The target was a bacterial DsrE family protein.

Target sequence: MTKIAVVVFADGETHGDQGRVANALELAKEAKNASSEVKIIFDGAGTKWVPILNGEDSKLSVEYRQVADTVHGACAFCAAAFGVKDEIKATGVRLLGEFEGHPSLHTLIVEGYTVVKF

Starting minibinder sequence: NIRREIIRILRIILRILDRLWRRIRREERESELSEEEREEVDEILIRIVRIEIPINFLIDELQ

A model of the two together, with the target as the first chain:
Amino acid sequence: MTKIAVVVFADGETHGDQGRVANALELAKEAKNASSEVKIIFDGAGTKWVPILNGEDSKLSVEYRQVADTVHGACAFCAAAFGVKDEIKATGVRLLGEFEGHPSLHTLIVEGYTVVKF
Amino acid sequence: NIRREIIRILRIILRILDRLWRRIRREERESELSEEEREEVDEILIRIVRIEIPINFLIDELQ
């Protein structure tokens, strides 16, 4: 019944950015534990987090691995713009280009997802 | 001054938490843990990070 799209836009430059990513992972974990339908999408500067979280470079990777199965994908256009496209491909996370190179958040809204951005 | 001393102490706490986190993570990787035991350890690691984050915010505010 409950459908949540967790969209990570936050960069990684500040402690505030890392706090936002930590909170996004916590929401995804809470939703997953509640058996809600949850999709994590990395968009904008947030696409830089995909190789970081899938590796050992961040302490946030421990919680990320608990919710990695809920990852829907990362913005293809943004991944290219931030120079992380090949790194994301290496992780196996899907590159999304559903609308003019970007993930279609509108489709998720039409499908009944509550979209929360970080 | 008192602000500078508070920052110094908070950084010591962060170093201790960082050492603790890395020690636990290493032991987790080197141990033969059941899935349940690994999840319990992972929850501890996650909680340590959640203590570190607000300490970093506080240091930023005091600077």
């Amino acid at each position: 019944m409950t459908k949540i799209a967790v969209v990570v836009f936050a960069d990684g430059e500040t402690h505030g950015d890392q706090g936002r990513v930590a909170n996004a992972l916590e929401l995804a974990k809470e939703a997953k534990n509640a058996s809600s339908e949850v999709k994590i999408i990395f968009d904008g500067a947030g696409t830089k987090w995909v190789p970081i979280l899938n590796g050992e470079d961040s302490k946030l990777s421990v919680e990320y691995r608990q919710v990695a199965d809920t990852v829907h994908g990362a913005c293809a256009f943004c991944a290219a713009a931030f120079g992380v496209k090949d790194e994301i491909k290496a992780t196996g996370v899907r590159l999304l280009g559903e609308f003019e190179g970007h993930p279609s958040l509108h489709t998720l809204i039409v499908e009944g997802y509550t979209v929360v951005k970080f | 001054n008192i602000r500078r001393e508070i920052i110094r102490i908070l950084r010591i706490i962060l170093r201790i938490l960082d050492r603790l986190w890395r020690r636990i993570r290493r032991e987790e990787r080197e141990s033969e843990l059941s899935e349940e035991e690994r999840e319990e350890v992972d929850e501890i690691l996650i909680r340590i990070v959640r203590i570190e984050i607000p300490i970093n915010f506080l240091i930023d505010e005091l600077q």

Every binding outcome here is a prediction drawn from a computed structure, and nothing was measured.

The first step changed the binder by I46L+E52T+F57I, which in our computational screen was predicted to weaken binding greatly. All three positions lay on the binder's second helix. I46 had rested against target V62 and E63, E52 had formed a salt bridge with target K59, and F57 had covered target H15 and G16. The variant could not be placed reliably on the target, and no single swap could be blamed. The starting design remained the parent, the design on which the next step was built.

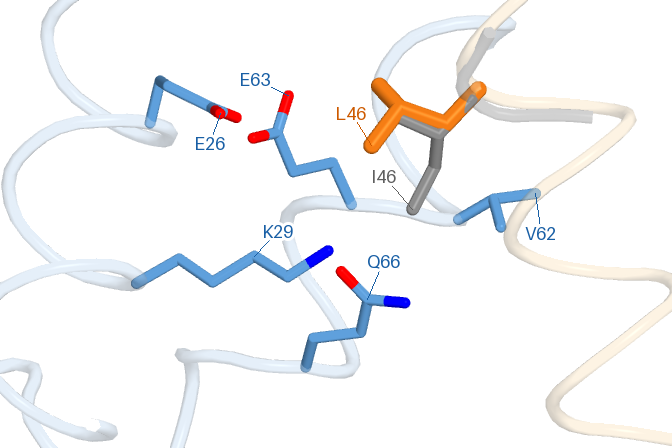
The I46L swap near target E26, K29, V62, E63 and Q66, with the old side chain in gray, the new one in orange and target residues in blue. These views use one predicted model apiece and draw its polar contacts as dashes; the text follows the consensus of the predictions, so the two can differ.

When R29K was modeled, the complex was essentially unaffected. On the binder's first helix, R29 had both leaned on target E56 and paired with its charge. Lysine kept the salt bridge but gave up the packing, which suggested that this packing contributed little. The parent kept its arginine.

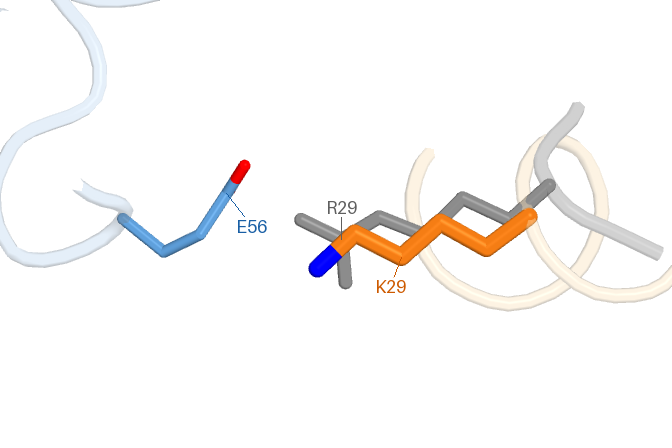
The binder's R29K swap beside target E56.

I46H was expected to weaken the complex severely. Isoleucine had supplied a compact hydrocarbon surface against target V62 and E63, whereas histidine left the binder without a dependable modeled position. A flat, polar ring was probably a poor match for that spot, and the swap was dropped.

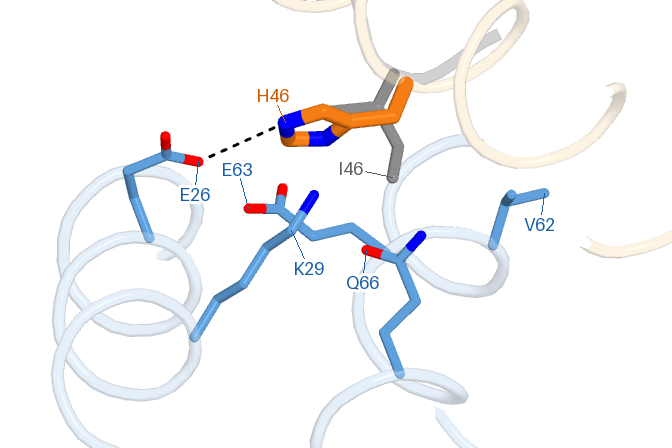
The I46H swap with target E26, K29, V62, E63 and Q66.

In the screen, I46E was predicted to weaken binding sharply, and again no trustworthy arrangement emerged. Glutamate would have put a negative charge where isoleucine had met the nonpolar V62 and acidic E63 of the target. Both repulsion and the cost of stripping water from a charge were plausible penalties. I46 stayed.

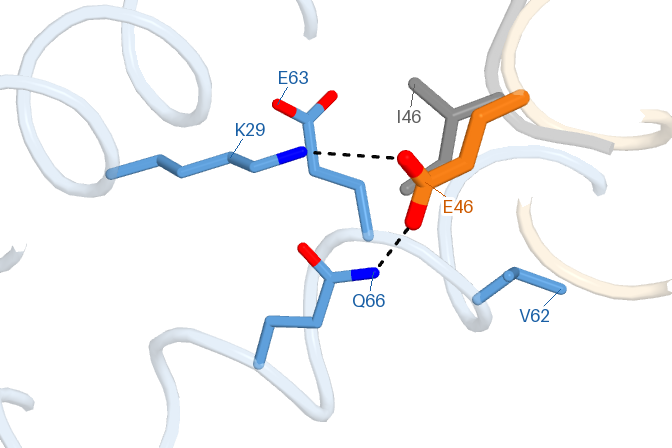
The I46E swap with target K29, V62, E63 and Q66.

When F57N was modeled, the complex was about as stable as before. The phenylalanine ring had lain against target H15 and G16, and the smaller, polar asparagine only grazed them. Since so much contact could be lost at little cost, the ring seemed to be dispensable. With no gain, the parent was unchanged.

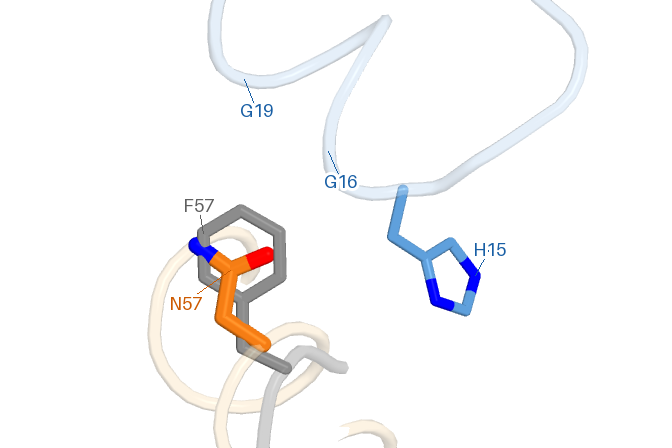
The F57N swap beside target H15, G16 and G19.

The next swap, I46P, was expected to weaken the complex greatly. No credible binding geometry replaced the contact of isoleucine with target V62 and E63. Proline lacks the backbone hydrogen that a helix uses for bonding, so it may have distorted the second helix as well as removing a packing surface. It was discarded.

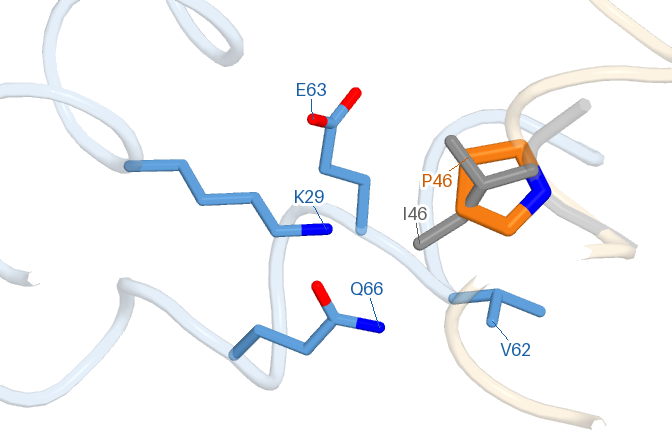
The I46P swap with target K29, V62, E63 and Q66.

Our screen predicted that D18Q would weaken binding. From the first helix, binder D18 had formed a salt bridge with target K59, the same lysine that binder E52 engaged from the second. Glutamine can make hydrogen bonds but carries no charge. The variant's placement was uncertain, so the need for an acid here was an inference. The parent retained D18.

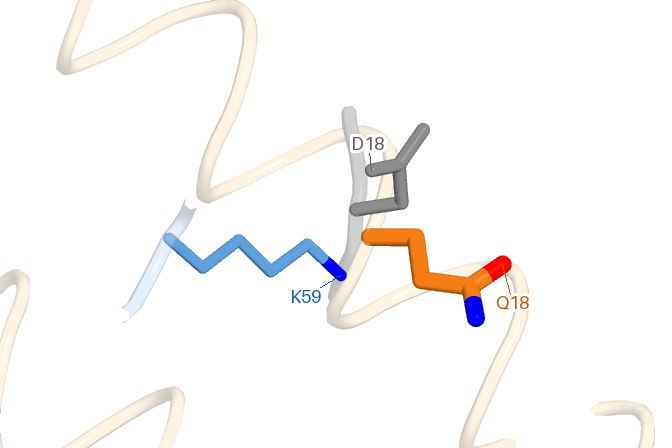
The binder's D18Q swap beside target K59.

When F57L was modeled, the complex was stabilized. Leucine stayed against target H15 and let go of G16. Elsewhere, binder W21 lost its packing with target V62, while binder R50 lost a hydrogen bond to the backbone of target A22 and came near the like-charged target K29. These changes did not obviously explain a gain. Leucine may have fitted more neatly, or favored the helix more, than phenylalanine or asparagine. This variant became the parent.

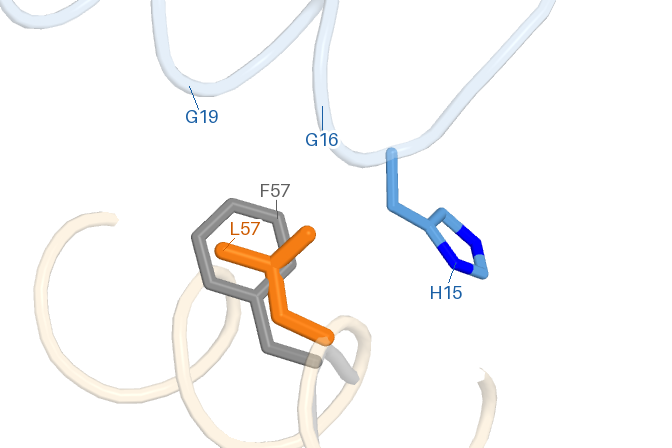
The F57L swap beside target H15, G16 and G19.

R22H+R25K+S34G was expected to strengthen the complex. On the first helix, R22 had held a positive charge close to target K59, and the shorter, mostly neutral histidine only brushed that lysine. Binder K25 remained near the like-charged target R65, as the arginine had been, and loop position 34 had no lasting target contact before or after. Relief of repulsion at K59 was a reasonable reading, but no swap was tested alone. All three were carried forward.

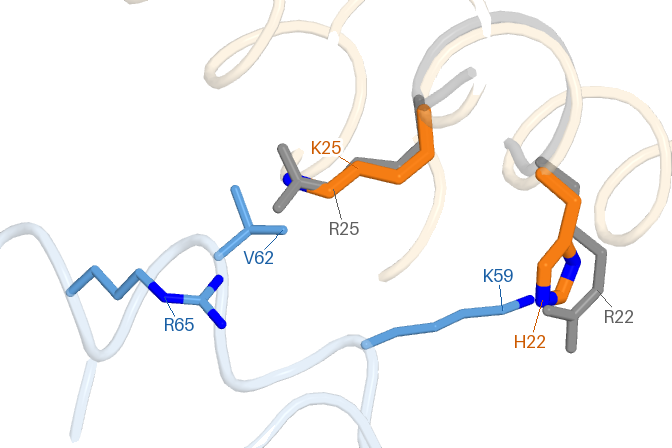
The binder's R25K and R22H swaps with target K59, V62 and R65.

In the screen, N1S was predicted to leave binding about the same. Neither asparagine nor serine made a persistent target contact from the binder's N-terminal end, so exchanging these small polar residues had little to act on. It was not adopted.

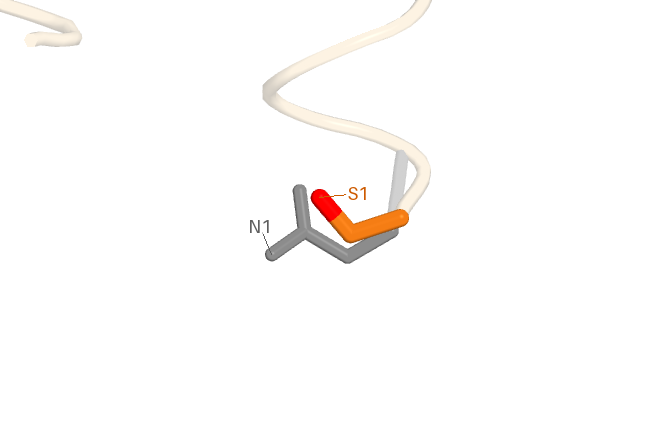
The N1S swap, with no target residue near enough to draw.

When D18T+E43R+E52K was modeled, the complex was strongly destabilized, and the binder had no reliable placement. In the parent, D18 and E52 had both paired with target K59, while E43 had formed a salt bridge with target K29 and a hydrogen bond with target Q66. The swaps removed one negative charge and reversed the other two, probably turning attraction to those lysines into repulsion. Their separate costs were unresolved, and the parent stood.

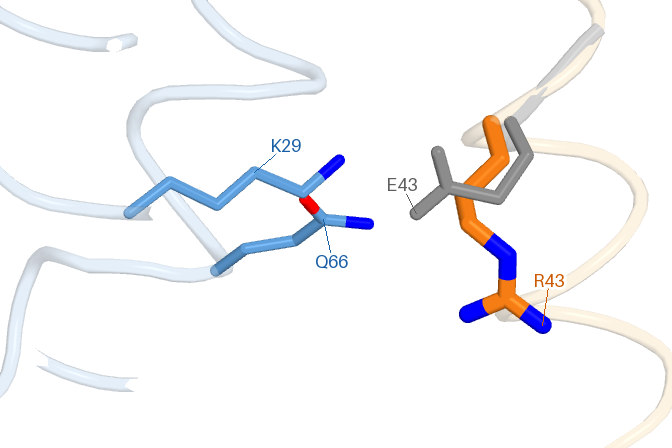
The E43R swap, laid onto the parent's pose, with target K29 and Q66.

I53Y was expected to weaken the complex. From the second helix, I53 had lightly touched target Q18, G19 and A22. Tyrosine, despite its size, only skimmed G19. A long, rigid aromatic side chain may have been unable to settle against this stretch of target helix, and isoleucine was retained.

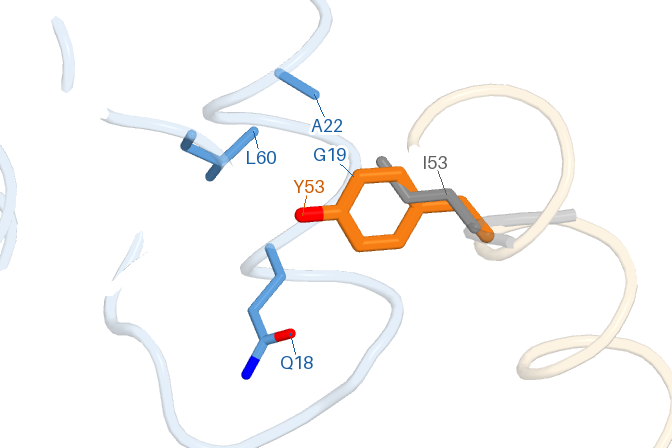
The I53Y swap with target Q18, G19, A22 and L60.

The screen predicted that D42E would leave binding essentially unchanged. Both acids lay against target V62, and the longer glutamate also reached target Q66 with a hydrogen bond. Such a bond competes with water and restrains a flexible side chain, which may be why it brought no clear benefit. The parent kept D42.

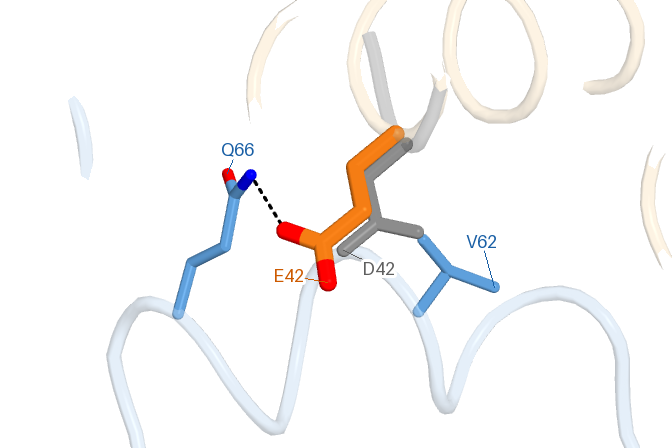
The D42E swap beside target V62 and Q66.

When E39R was modeled, the complex was largely unaffected. This second-helix position made no sustained target contact with either side chain. Charge reversal was probably tolerated because this acid had no steady partner across the interface. The swap was left behind.

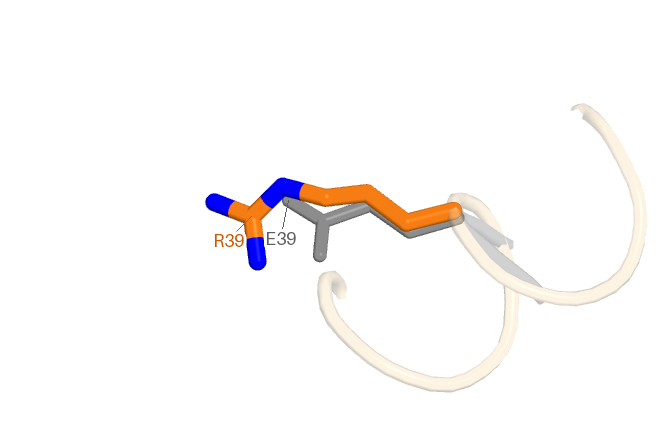
The E39R swap, with no target residue within drawing range.

D60H was expected to weaken the complex. Near the end of the second helix, D60 had nestled against target H15 and hydrogen-bonded to it, but histidine held no stable contact. Binder R50 also shifted, giving up its salt bridge with target E26 for packing on target A22 and hydrogen bonds to the A22 backbone and target N23. Those additions apparently did not cover the losses, and D60 stayed.

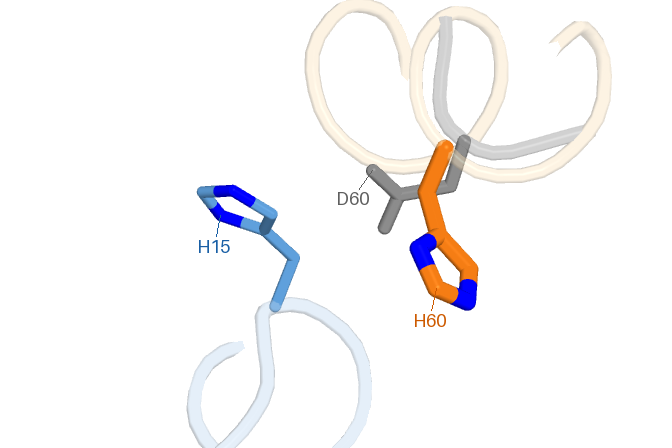
The binder's D60H swap beside target H15.

In our screen, I46L on its own was predicted to weaken binding greatly. Leucine still met target V62 and E63, and binder R50 even gained packing and a backbone hydrogen bond at target A22, so the contacts did not explain the loss. Because leucine matches isoleucine in size and is similarly hydrophobic, the likely difference was shape: isoleucine branches closer to the backbone. That reading also fitted histidine, glutamate and proline, none of which shares that shape. The parent was kept.

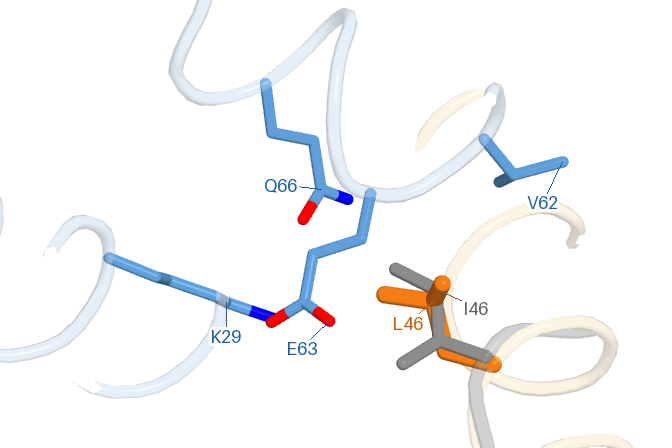
The I46L swap with target K29, V62, E63 and Q66.

When I53V was modeled, the complex was destabilized. Valine, one carbon smaller, preserved the faint contacts with target G19 and A22 but no longer reached target Q18. Taken with tyrosine, this suggested that the site suited a side chain of intermediate size, and that even light contacts could matter. I53 remained.

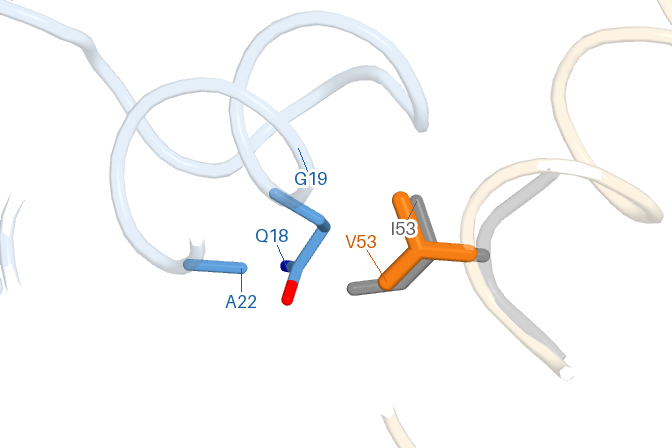
The I53V swap beside target Q18, G19 and A22.

P54G was expected to strengthen the complex. Neither residue had a steady hold on the target, but the neighboring binder I53 now pressed against target Q18. Binder R50 exchanged its salt bridge with target E26 for hydrogen bonds to the target's A22 backbone and N23. A similar R50 shift had accompanied D60H, so it was no guarantee of improvement. Removing a proline from within the second helix may have let that helix seat better. This variant became the parent.

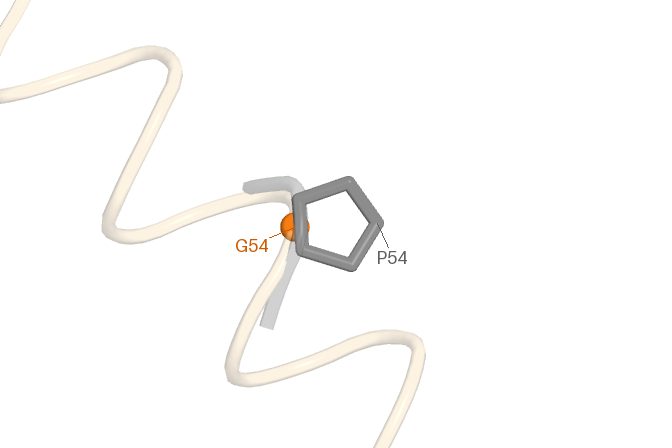
The P54G swap, with no target residue close enough to show.

In the screen, H22R+V49Y+L57M was predicted to weaken binding. Arginine restored the positive charge near target K59. Tyrosine kept valine's contacts with target K59 and L60 and added a hydrogen bond to target Q18, while methionine reached target G16 as well as H15. However, binder E52 and D60 lost their packing against target K59 and H15, respectively. Renewed repulsion or crowding could have been responsible, but the swaps were not separated, and none was kept.

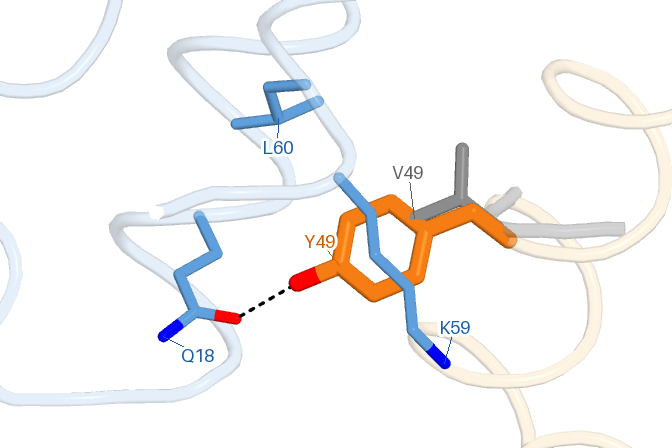
The V49Y swap with target Q18, K59 and L60.

The best design overall carried R22H+R25K+S34G+P54G+L57's parent swap, F57L. It was predicted to bind far better than the starting design, and its interface was modeled with confidence.

Final minibinder sequence: NIRREIIRILRIILRILDRLWHRIKREERESELGEEEREEVDEILIRIVRIEIGINLLIDELQ

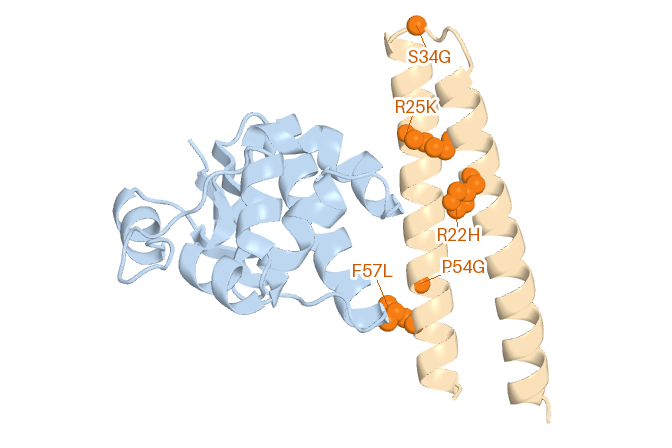
The whole final complex, with the target in pale blue, the binder in pale orange and side chains that differ from the start as orange spheres.

The predictions favored a binder that engaged this target mainly through its second helix. The clearest preference was for isoleucine at binder position 46, against target V62 and E63, where even leucine was very costly. Around it, binder D42 and L45 met target V62, V49 met target K59 and L60, and W21 lay against K59 from the first helix. Acids were favored opposite the target's lysines, with D18 and E52 at K59 and E43 at K29, although only D18 was tested alone.

Farther along the second helix, the predictions favored isoleucine at 53 against target Q18, leucine at 57 and aspartate at 60 against target H15, and glycine over proline at 54. Binder N56 also rested on H15, and R50 hydrogen-bonded to the target's A22 backbone and N23, but neither was varied. The modeled results argued against reshaping I46, enlarging or trimming I53, removing the acids that faced target K59 and H15, and, more tentatively, placing positive charge near K59.